Engineer: The target is a DUF6436 domain-containing protein from Aliikangiella marina: MAAIYVLNDAHLSPFLTETSDQVFYDEQSVTEMVTPWLRQQNFTEQTAVHFYRSSCRCNYLINKHLIELKKNAKVKLLTIDLDKVNLSFNLPATPALMVVSETNQPKYFGAYGFGQFCQPTGESIWARLIERSNQPSIFLNTIGKGCFCNETTDTFNV

The starting design is a 65-residue minibinder: HHHDAEIAFLERLVKDVLSEVDAILDAMDANPGDRRLRRAYQREAQRLFEELDFFNDAIYILENQ

Computed backbone of the complex, before any changes:
Amino acid sequence: MAAIYVLNDAHLSPFLTETSDQVFYDEQSVTEMVTPWLRQQNFTEQTAVHFYRSSCRCNYLINKHLIELKKNAKVKLLTIDLDKVNLSFNLPATPALMVVSETNQPKYFGAYGFGQFCQPTGESIWARLIERSNQPSIFLNTIGKGCFCNETTDTFNV
Amino acid sequence: HHHDAEIAFLERLVKDVLSEVDAILDAMDANPGDRRLRRAYQREAQRLFEELDFFNDAIYILENQ
């Protein structure tokens, strides 16, 4: 058990680095960060927003999550390729997920999962949040290591 | 598979962790205005996510041997 954990940690990168904006550690700060973008989208159905870069080698590891999202009748899937569009807010890394309620409120922000294989099962926290009818404040899943393509300030700001 | 017993054990651990996550989500939903309590639960959930990721990695490795 310990040896597997240590090996995975040694080969993985963090979703948040030491230079990442402190906003990603605080649920209210993340909510404030994404709210202007959400006002532009004005979602009226529960939506999973998949953020990725087509150039990122890590995309294949979350394929099982995308398959599960596409099958889920309670959520719509929106995919955004950051190699082709710029957001009005920053991401620390890709692939990343935000789940938005039918009342346009963020429910989840962060990685799909962590570890060598980015939690390849369908037993993830984002899946449990999709099933819950209550609309709580955002759940952050931003602290951990896995396969990520870390974002630079130039990528987000230009 | 040769590892069926180990996988079954790990799957029980995953269920236990998910039950704790569900309890945390319930507690956060019950206290929407208490920022200190929600922050504490968020940190506990993040710790549980680390455990979940470790168990699921182990299951994945065993399933592919």

How does it sit?

Analyst: It lies along the target on two helices. In the first, Leu18, Val21 and Leu25 cover the target's Ile125, Arg128 and Leu129, while Asp22, Asp26 and Asp29 pair with its Arg128 and Arg132. The second runs from the target's strand at Phe139 to its loop spanning Phe114 to Pro120. All structures and effects here are computed predictions, not measurements.

Engineer: Take Asp26→Trp + Gln42→Phe + Leu52→Tyr + Asn56→Ser in the binder. On the target, Asp26 pairs with Arg132, Gln42 hydrogen-bonds to Leu140's backbone, and Leu52 and Asn56 lie by Gln119.

Analyst: The modelled interface deteriorates, and no reliable pose emerges. Losing a salt bridge and a hydrogen bond may contribute, but the four mutations cannot be separated.

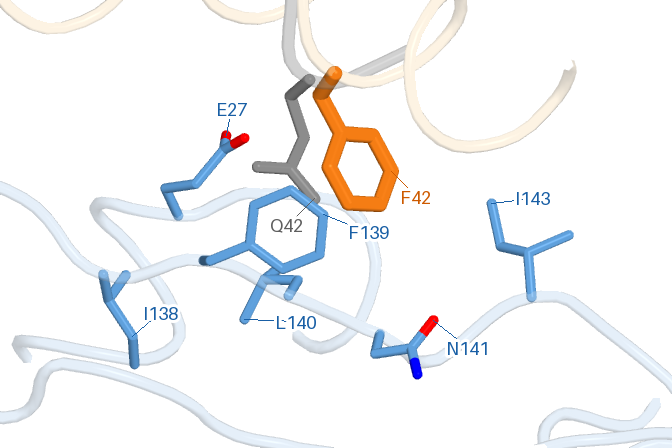
Gln42→Phe near the target's Phe139 and Leu140, with the old side chain gray, the new one orange and target residues blue. These views use one predicted model apiece and draw its polar contacts as dashes; only those that persist from model to model count as bonds in the text.

Engineer: What about Arg35→Tyr + Phe49→Asn? Arg35 hydrogen-bonds to the target's Gln28, and Phe49 rests on its Ile125, Phe139 and Asn141.

Analyst: Predicted affinity is about level, so the template, the best design so far, stays. Tyr35 finds no lasting partner. Asn49 keeps Ile125 and hydrogen-bonds to Asn141, perhaps offsetting the lost aromatic packing.

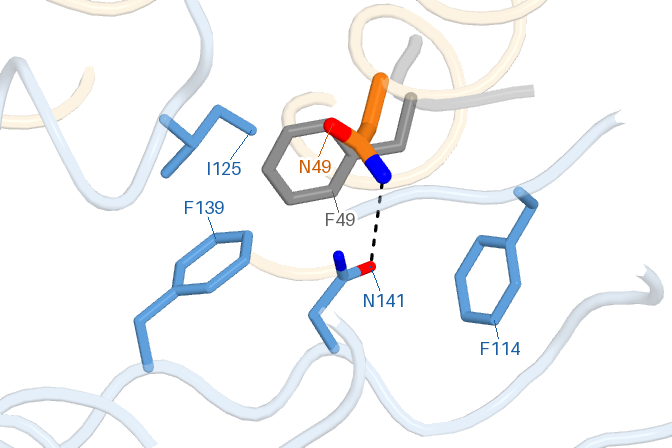
Phe49→Asn amid the target's Ile125, Phe139 and Asn141.

Engineer: And Asp29→Glu? The aspartate pairs with the target's Arg132 and touches Pro136.

Analyst: Little changes in the modelled interface, and the mutation is not kept. Glutamate trades Pro136 for Asn134 but preserves the salt bridge, so either acid seems to serve.

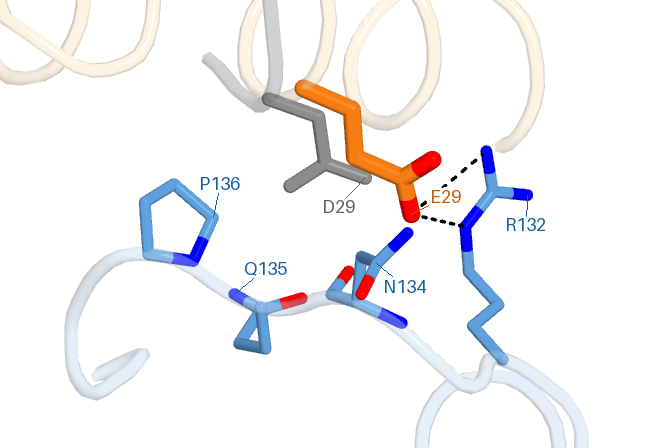
Asp29→Glu beside the target's Arg132, Asn134 and Pro136.

Engineer: Consider Leu18→Phe + Gln46→Asp + Asn56→Thr. Leu18 lies against the target's Glu123 and Arg128, Gln46 contacts its Leu140 backbone and Ile143, and Asn56 touches its Gln119.

Analyst: Predicted affinity increases greatly, making this the template. Phe18 adds the target's Ser124, Thr56 adds Thr121, and Asp46 retains only Ile143. The binder's Arg39 also pairs with the target's Asp26. Broader packing is a plausible reason, though no single mutation can claim it.

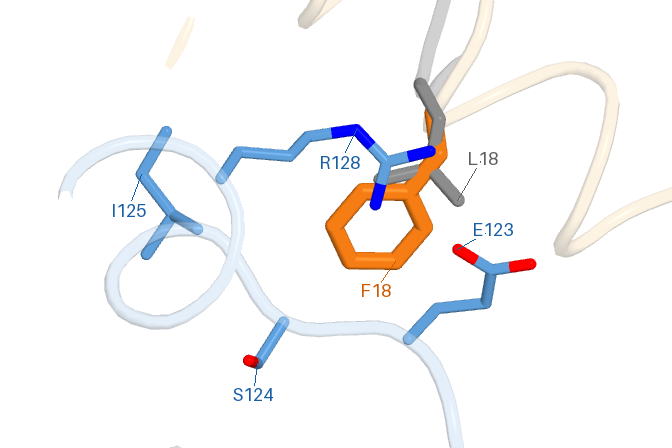
Leu18→Phe by the target's Glu123, Ser124 and Arg128.

Engineer: How about Asp29→Asn + Arg39→Leu + Leu62→Lys? The first two residues form salt bridges with the target's Arg132 and Asp26, while Leu62 has no regular partner.

Analyst: The modelled interface deteriorates sharply, leaving no dependable pose. Removing two charge pairs is a likely cause.

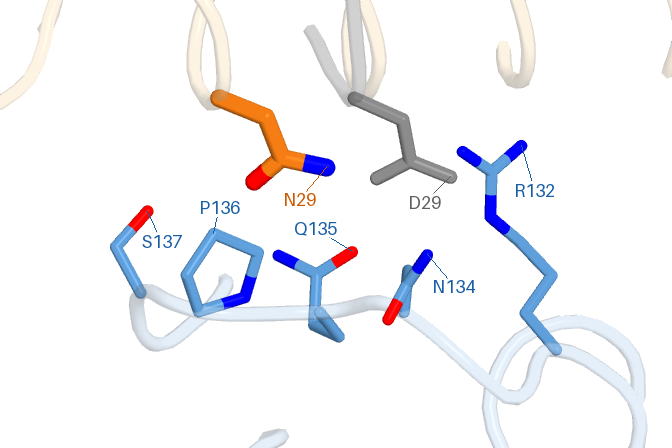
Asp29→Asn near the target's Arg132 and Asn134.

Engineer: Suppose we take Gln42→Met + Phe54→Trp. Gln42 contacts the target's Phe139 and Leu140 backbone; Phe54 has no consistent contact in this template.

Analyst: There is a large decrease in predicted affinity, with no settled pose. Methionine cannot replace the amide's hydrogen bond, and tryptophan may be too bulky.

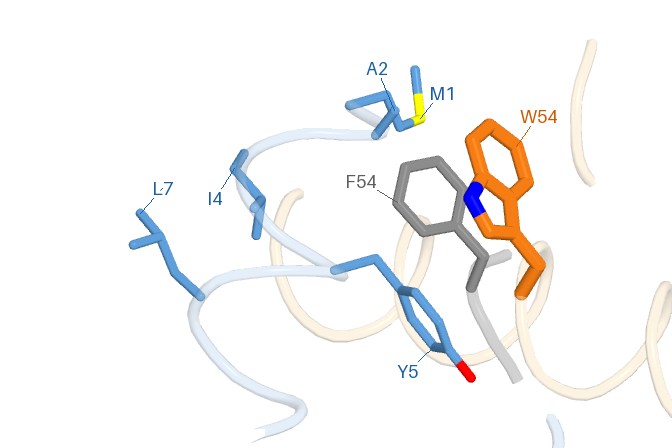
Phe54→Trp near the target's Ile4, Tyr5 and Leu7.

Engineer: What does Asp29→Gly do to the design, given that aspartate's pairing with the target's Arg132?

Analyst: Predicted affinity decreases. Gly29 merely grazes the target's Asn134 and Pro136, and although the binder's Asp22 picks up Arg132, that seems insufficient. Glycine also tends to loosen helices.

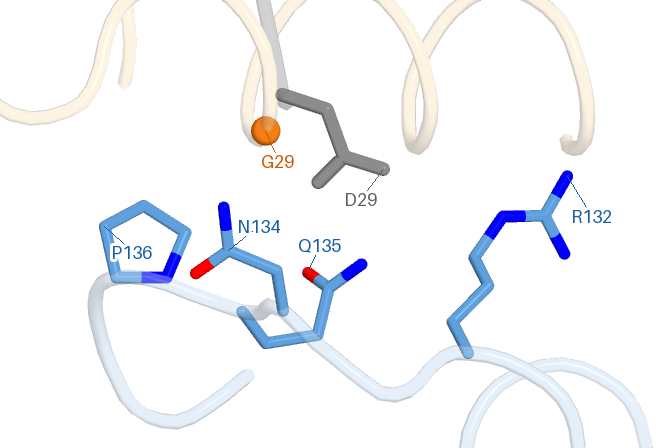
Asp29→Gly by the target's Arg132, Asn134 and Pro136.

Engineer: Take Asp29→Asn + Phe54→Met + Ala58→Gly + Ile61→Lys. Asp29 holds the target's Arg132 and Ile61 touches its Phe117; the others lack stable contacts.

Analyst: The modelled interface deteriorates badly, and the binder's placement is uncertain. The missing acid, a glycine within a helix and a charge beside Phe117 could each matter.

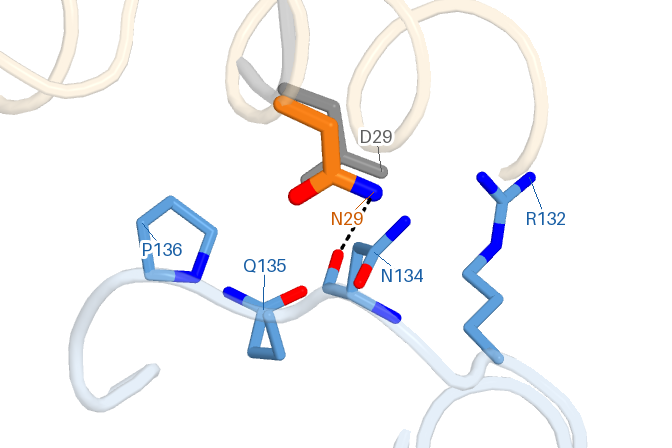
Asp29→Asn alongside the target's Arg132 and Gln135.

Engineer: And Ile61→Leu alone, where isoleucine meets the target's Phe117?

Analyst: Predicted affinity holds roughly steady, and Ile61 stays. Leucine keeps Phe117 and reaches the target's Ile4, suggesting that either hydrophobic shape fits.

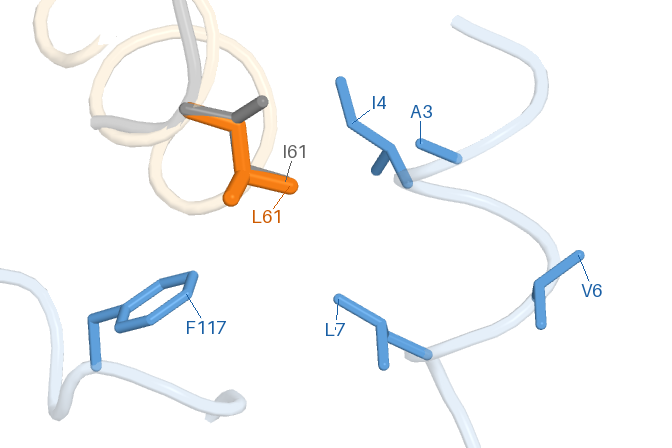
Ile61→Leu near the target's Ile4 and Phe117.

Engineer: What of Phe54→Tyr + Tyr60→Arg? Phe54 has no fixed partner, and Tyr60 leans on the target's Phe117.

Analyst: Predicted affinity decreases steeply, without a trustworthy pose. Phe117 may prefer an aromatic neighbour, though the added hydroxyl at 54 could also be responsible.

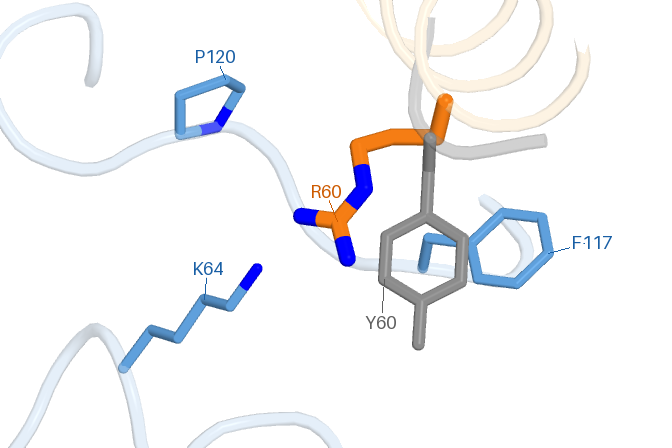
Tyr60→Arg by the target's Phe117 and Pro120.

Engineer: Consider Asp29→Glu + Ala58→Ser. Asp29 bridges to the target's Arg132, and Ala58 makes no lasting contact.

Analyst: The modelled interface improves, and this becomes the template. Glu29 keeps the bridge, touches the target's Asn134 and hydrogen-bonds to Gln135, while Ser58 stays unengaged. The longer reach may help, but glutamate alone is neutral in the starting design, so the serine or the changed template may matter.

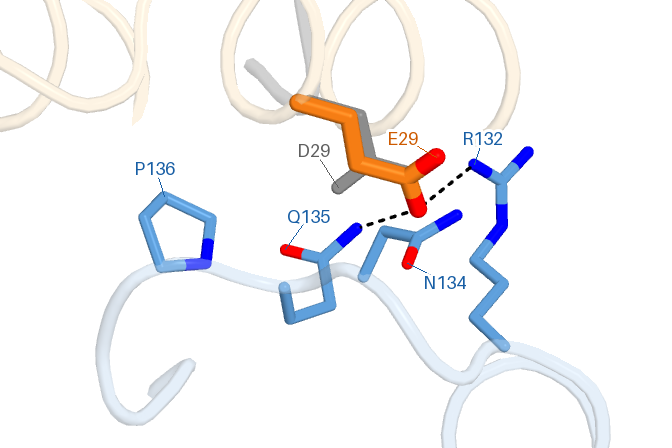
Asp29→Glu with the target's Arg132, Asn134 and Gln135.

Engineer: How does Leu10→Asp + Asp46→Leu + Leu52→Gln + Asp57→Asn fare? Leu10 has no regular target contact. Asp46 touches the target's Ile143, Leu52 its Phe114, and Asp57 hydrogen-bonds to its Gln116 backbone.

Analyst: The modelled interface deteriorates severely, with no credible pose. Asparagine may accept that hydrogen bond less well, and making two leucines polar could weaken packing or the binder's fold.

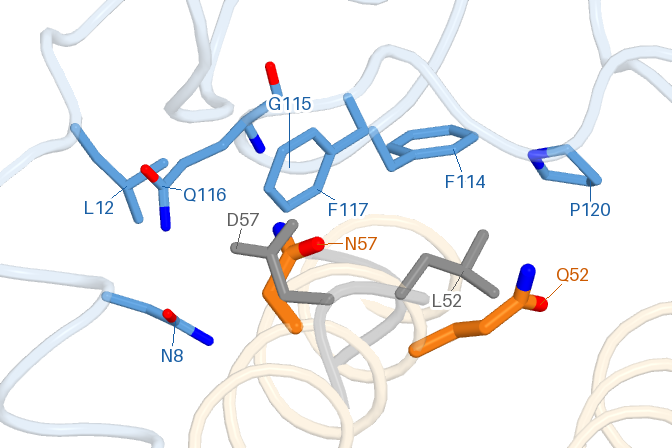
Asp57→Asn and Leu52→Gln near the target's Phe114 and Gln116, with the variant laid onto the earlier design's pose.

Engineer: What about Asp53→Ala? The aspartate hydrogen-bonds to the target's backbone at Gly115 and Lys145.

Analyst: Predicted affinity increases, and Ala53 joins the template. Its methyl group sits against the target's Phe114. Burying a charge there may cost more than the hydrogen bonds repay.

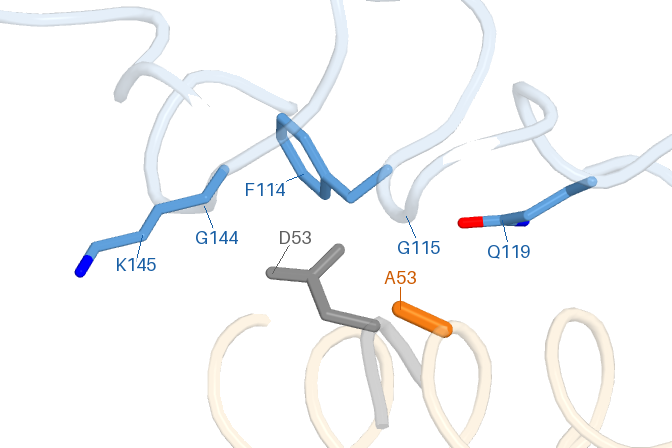
Asp53→Ala by the target's Phe114, Gly115 and Lys145.

Engineer: Take Phe18→Gln + Ser58→Pro + Tyr60→His. Phe18 covers the target's Glu123, Ser124, Ile125 and Arg128, Ser58 is unengaged, and Tyr60 contacts its Phe117.

Analyst: A large decrease in predicted affinity follows, and the pose is unresolved. Two packing residues become more polar, and proline probably disrupts the second helix.

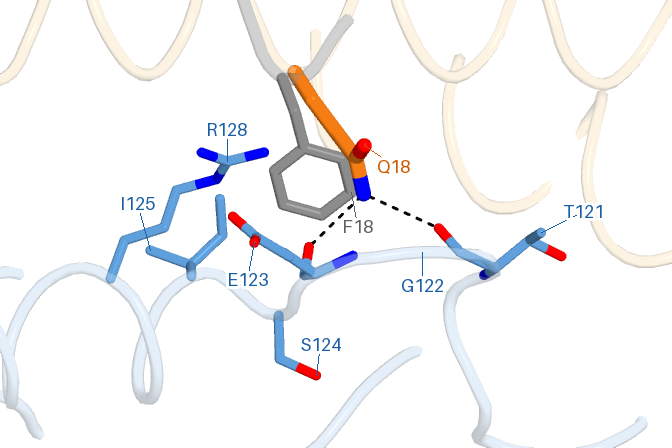
Phe18→Gln near the target's Glu123, Ile125 and Arg128.

Engineer: And His3→Lys + Glu6→Asp + Leu25→Arg + Leu62→Ile? Only Leu25 consistently touches the target, at Leu129, Arg132 and Phe139.

Analyst: The modelled interface deteriorates markedly, yielding no convincing pose. I suspect Arg25, which would bring positive charge into a hydrophobic patch beside Arg132, but it is not tested alone.

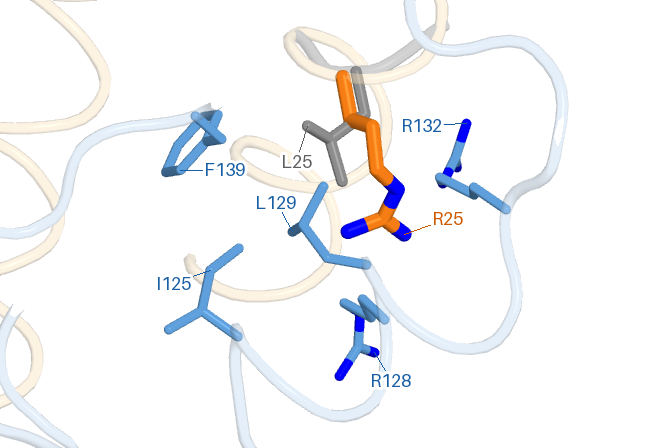
Leu25→Arg near the target's Leu129, Arg132 and Phe139, with the variant laid onto the earlier design's pose.

Engineer: Consider Glu6→Ser + Leu25→Val + Asp57→Val. Glu6 has no stable contact, Leu25 fills that same patch, and Asp57 lies along the target's Gly115 to Phe117, bonding to Gln116's backbone.

Analyst: Predicted affinity decreases heavily, and no clear pose forms. Valine may be too short at 25, and its side chain cannot hydrogen-bond at 57.

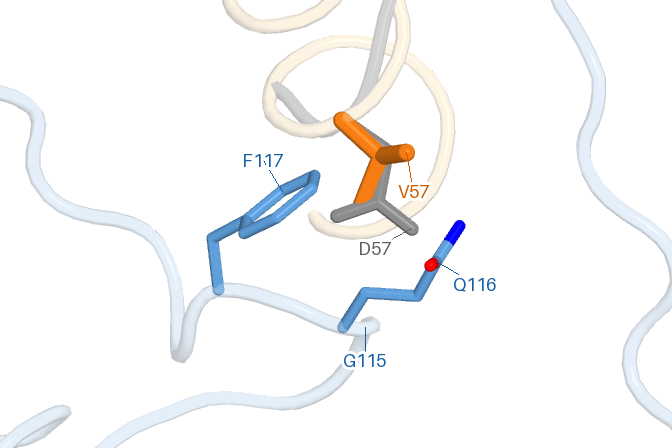
Asp57→Val by the target's Gly115, Gln116 and Phe117, with the variant laid onto the earlier design's pose.

Engineer: What about Met28→Arg + Arg35→Tyr + Tyr41→Leu + Phe49→Asn? Met28 touches the target's Phe139, and Arg35 bonds to its Gln28. Tyr41 has no regular partner, while Phe49 contacts the target's Phe114, Ile125, Phe139 and Asn141.

Analyst: The modelled interface improves, giving a new template. Arg28 keeps Phe139 and hydrogen-bonds to the target's Gln135, Ser137 and Ile138 backbone. Asn49 touches Phe114 and bonds to Asn141; Tyr35 and Leu41 make no lasting contact. Since the mutations at 35 and 49 are neutral together in the starting design, Arg28's network is the likeliest contributor, though it is not isolated.

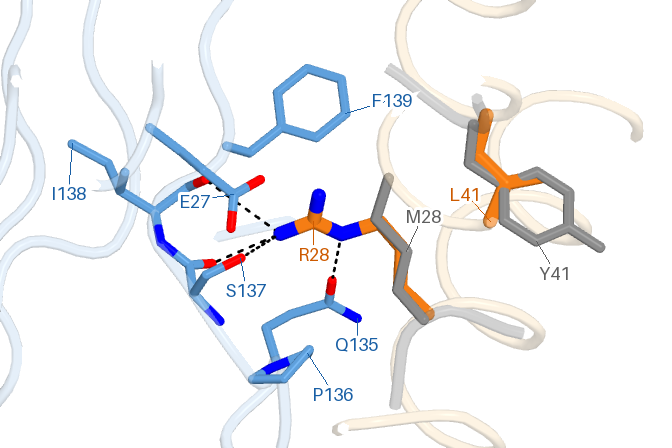
Met28→Arg and Tyr41→Leu near the target's Gln135, Ser137 and Phe139.

Engineer: Which design is best overall?

Analyst: That one, with a confidently modelled interface and predicted affinity far above the start. Its sequence is: HHHDAEIAFLERLVKDVFSEVDAILDAREANPGDYRLRRALQREADRLNEELAFFTDSIYILENQ

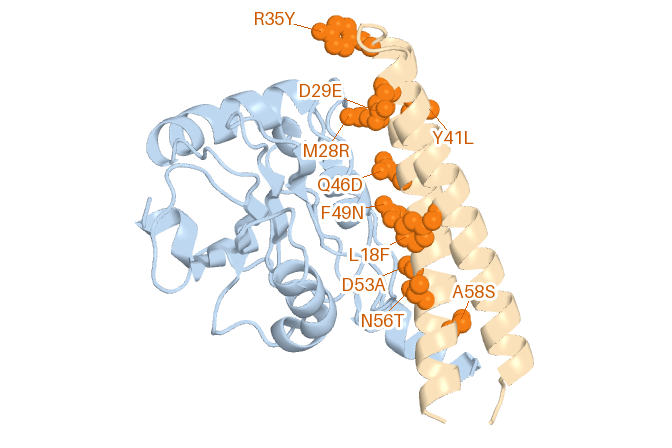
The final complex, with the target pale blue, the binder pale orange and side chains that differ from the start as orange spheres.

Engineer: So what does this target want from a binder?

Analyst: On the first helix, the predictions favor hydrophobic packing from Phe18, Val21 and Leu25 over the target's Ile125, Leu129 and Phe139. They also favor acids at 22, 26 and 29 facing its Arg128 and Arg132, and Arg28 donating hydrogen bonds to the loop around its Ser137.

On the second helix, they favor a small nonpolar residue at 53 against the target's Phe114, Gln42 and Asp57 bonding to exposed target backbone, and Tyr60 with isoleucine or leucine at 61 on its Phe117. Position 49 accepts phenylalanine or asparagine.

They argue against removing the acid at 29, shrinking or charging Leu25, replacing Gln42, Asp57 or Tyr60, and putting glycine or proline within the helices. Most of those warnings come from combined mutations, so individual blame remains uncertain.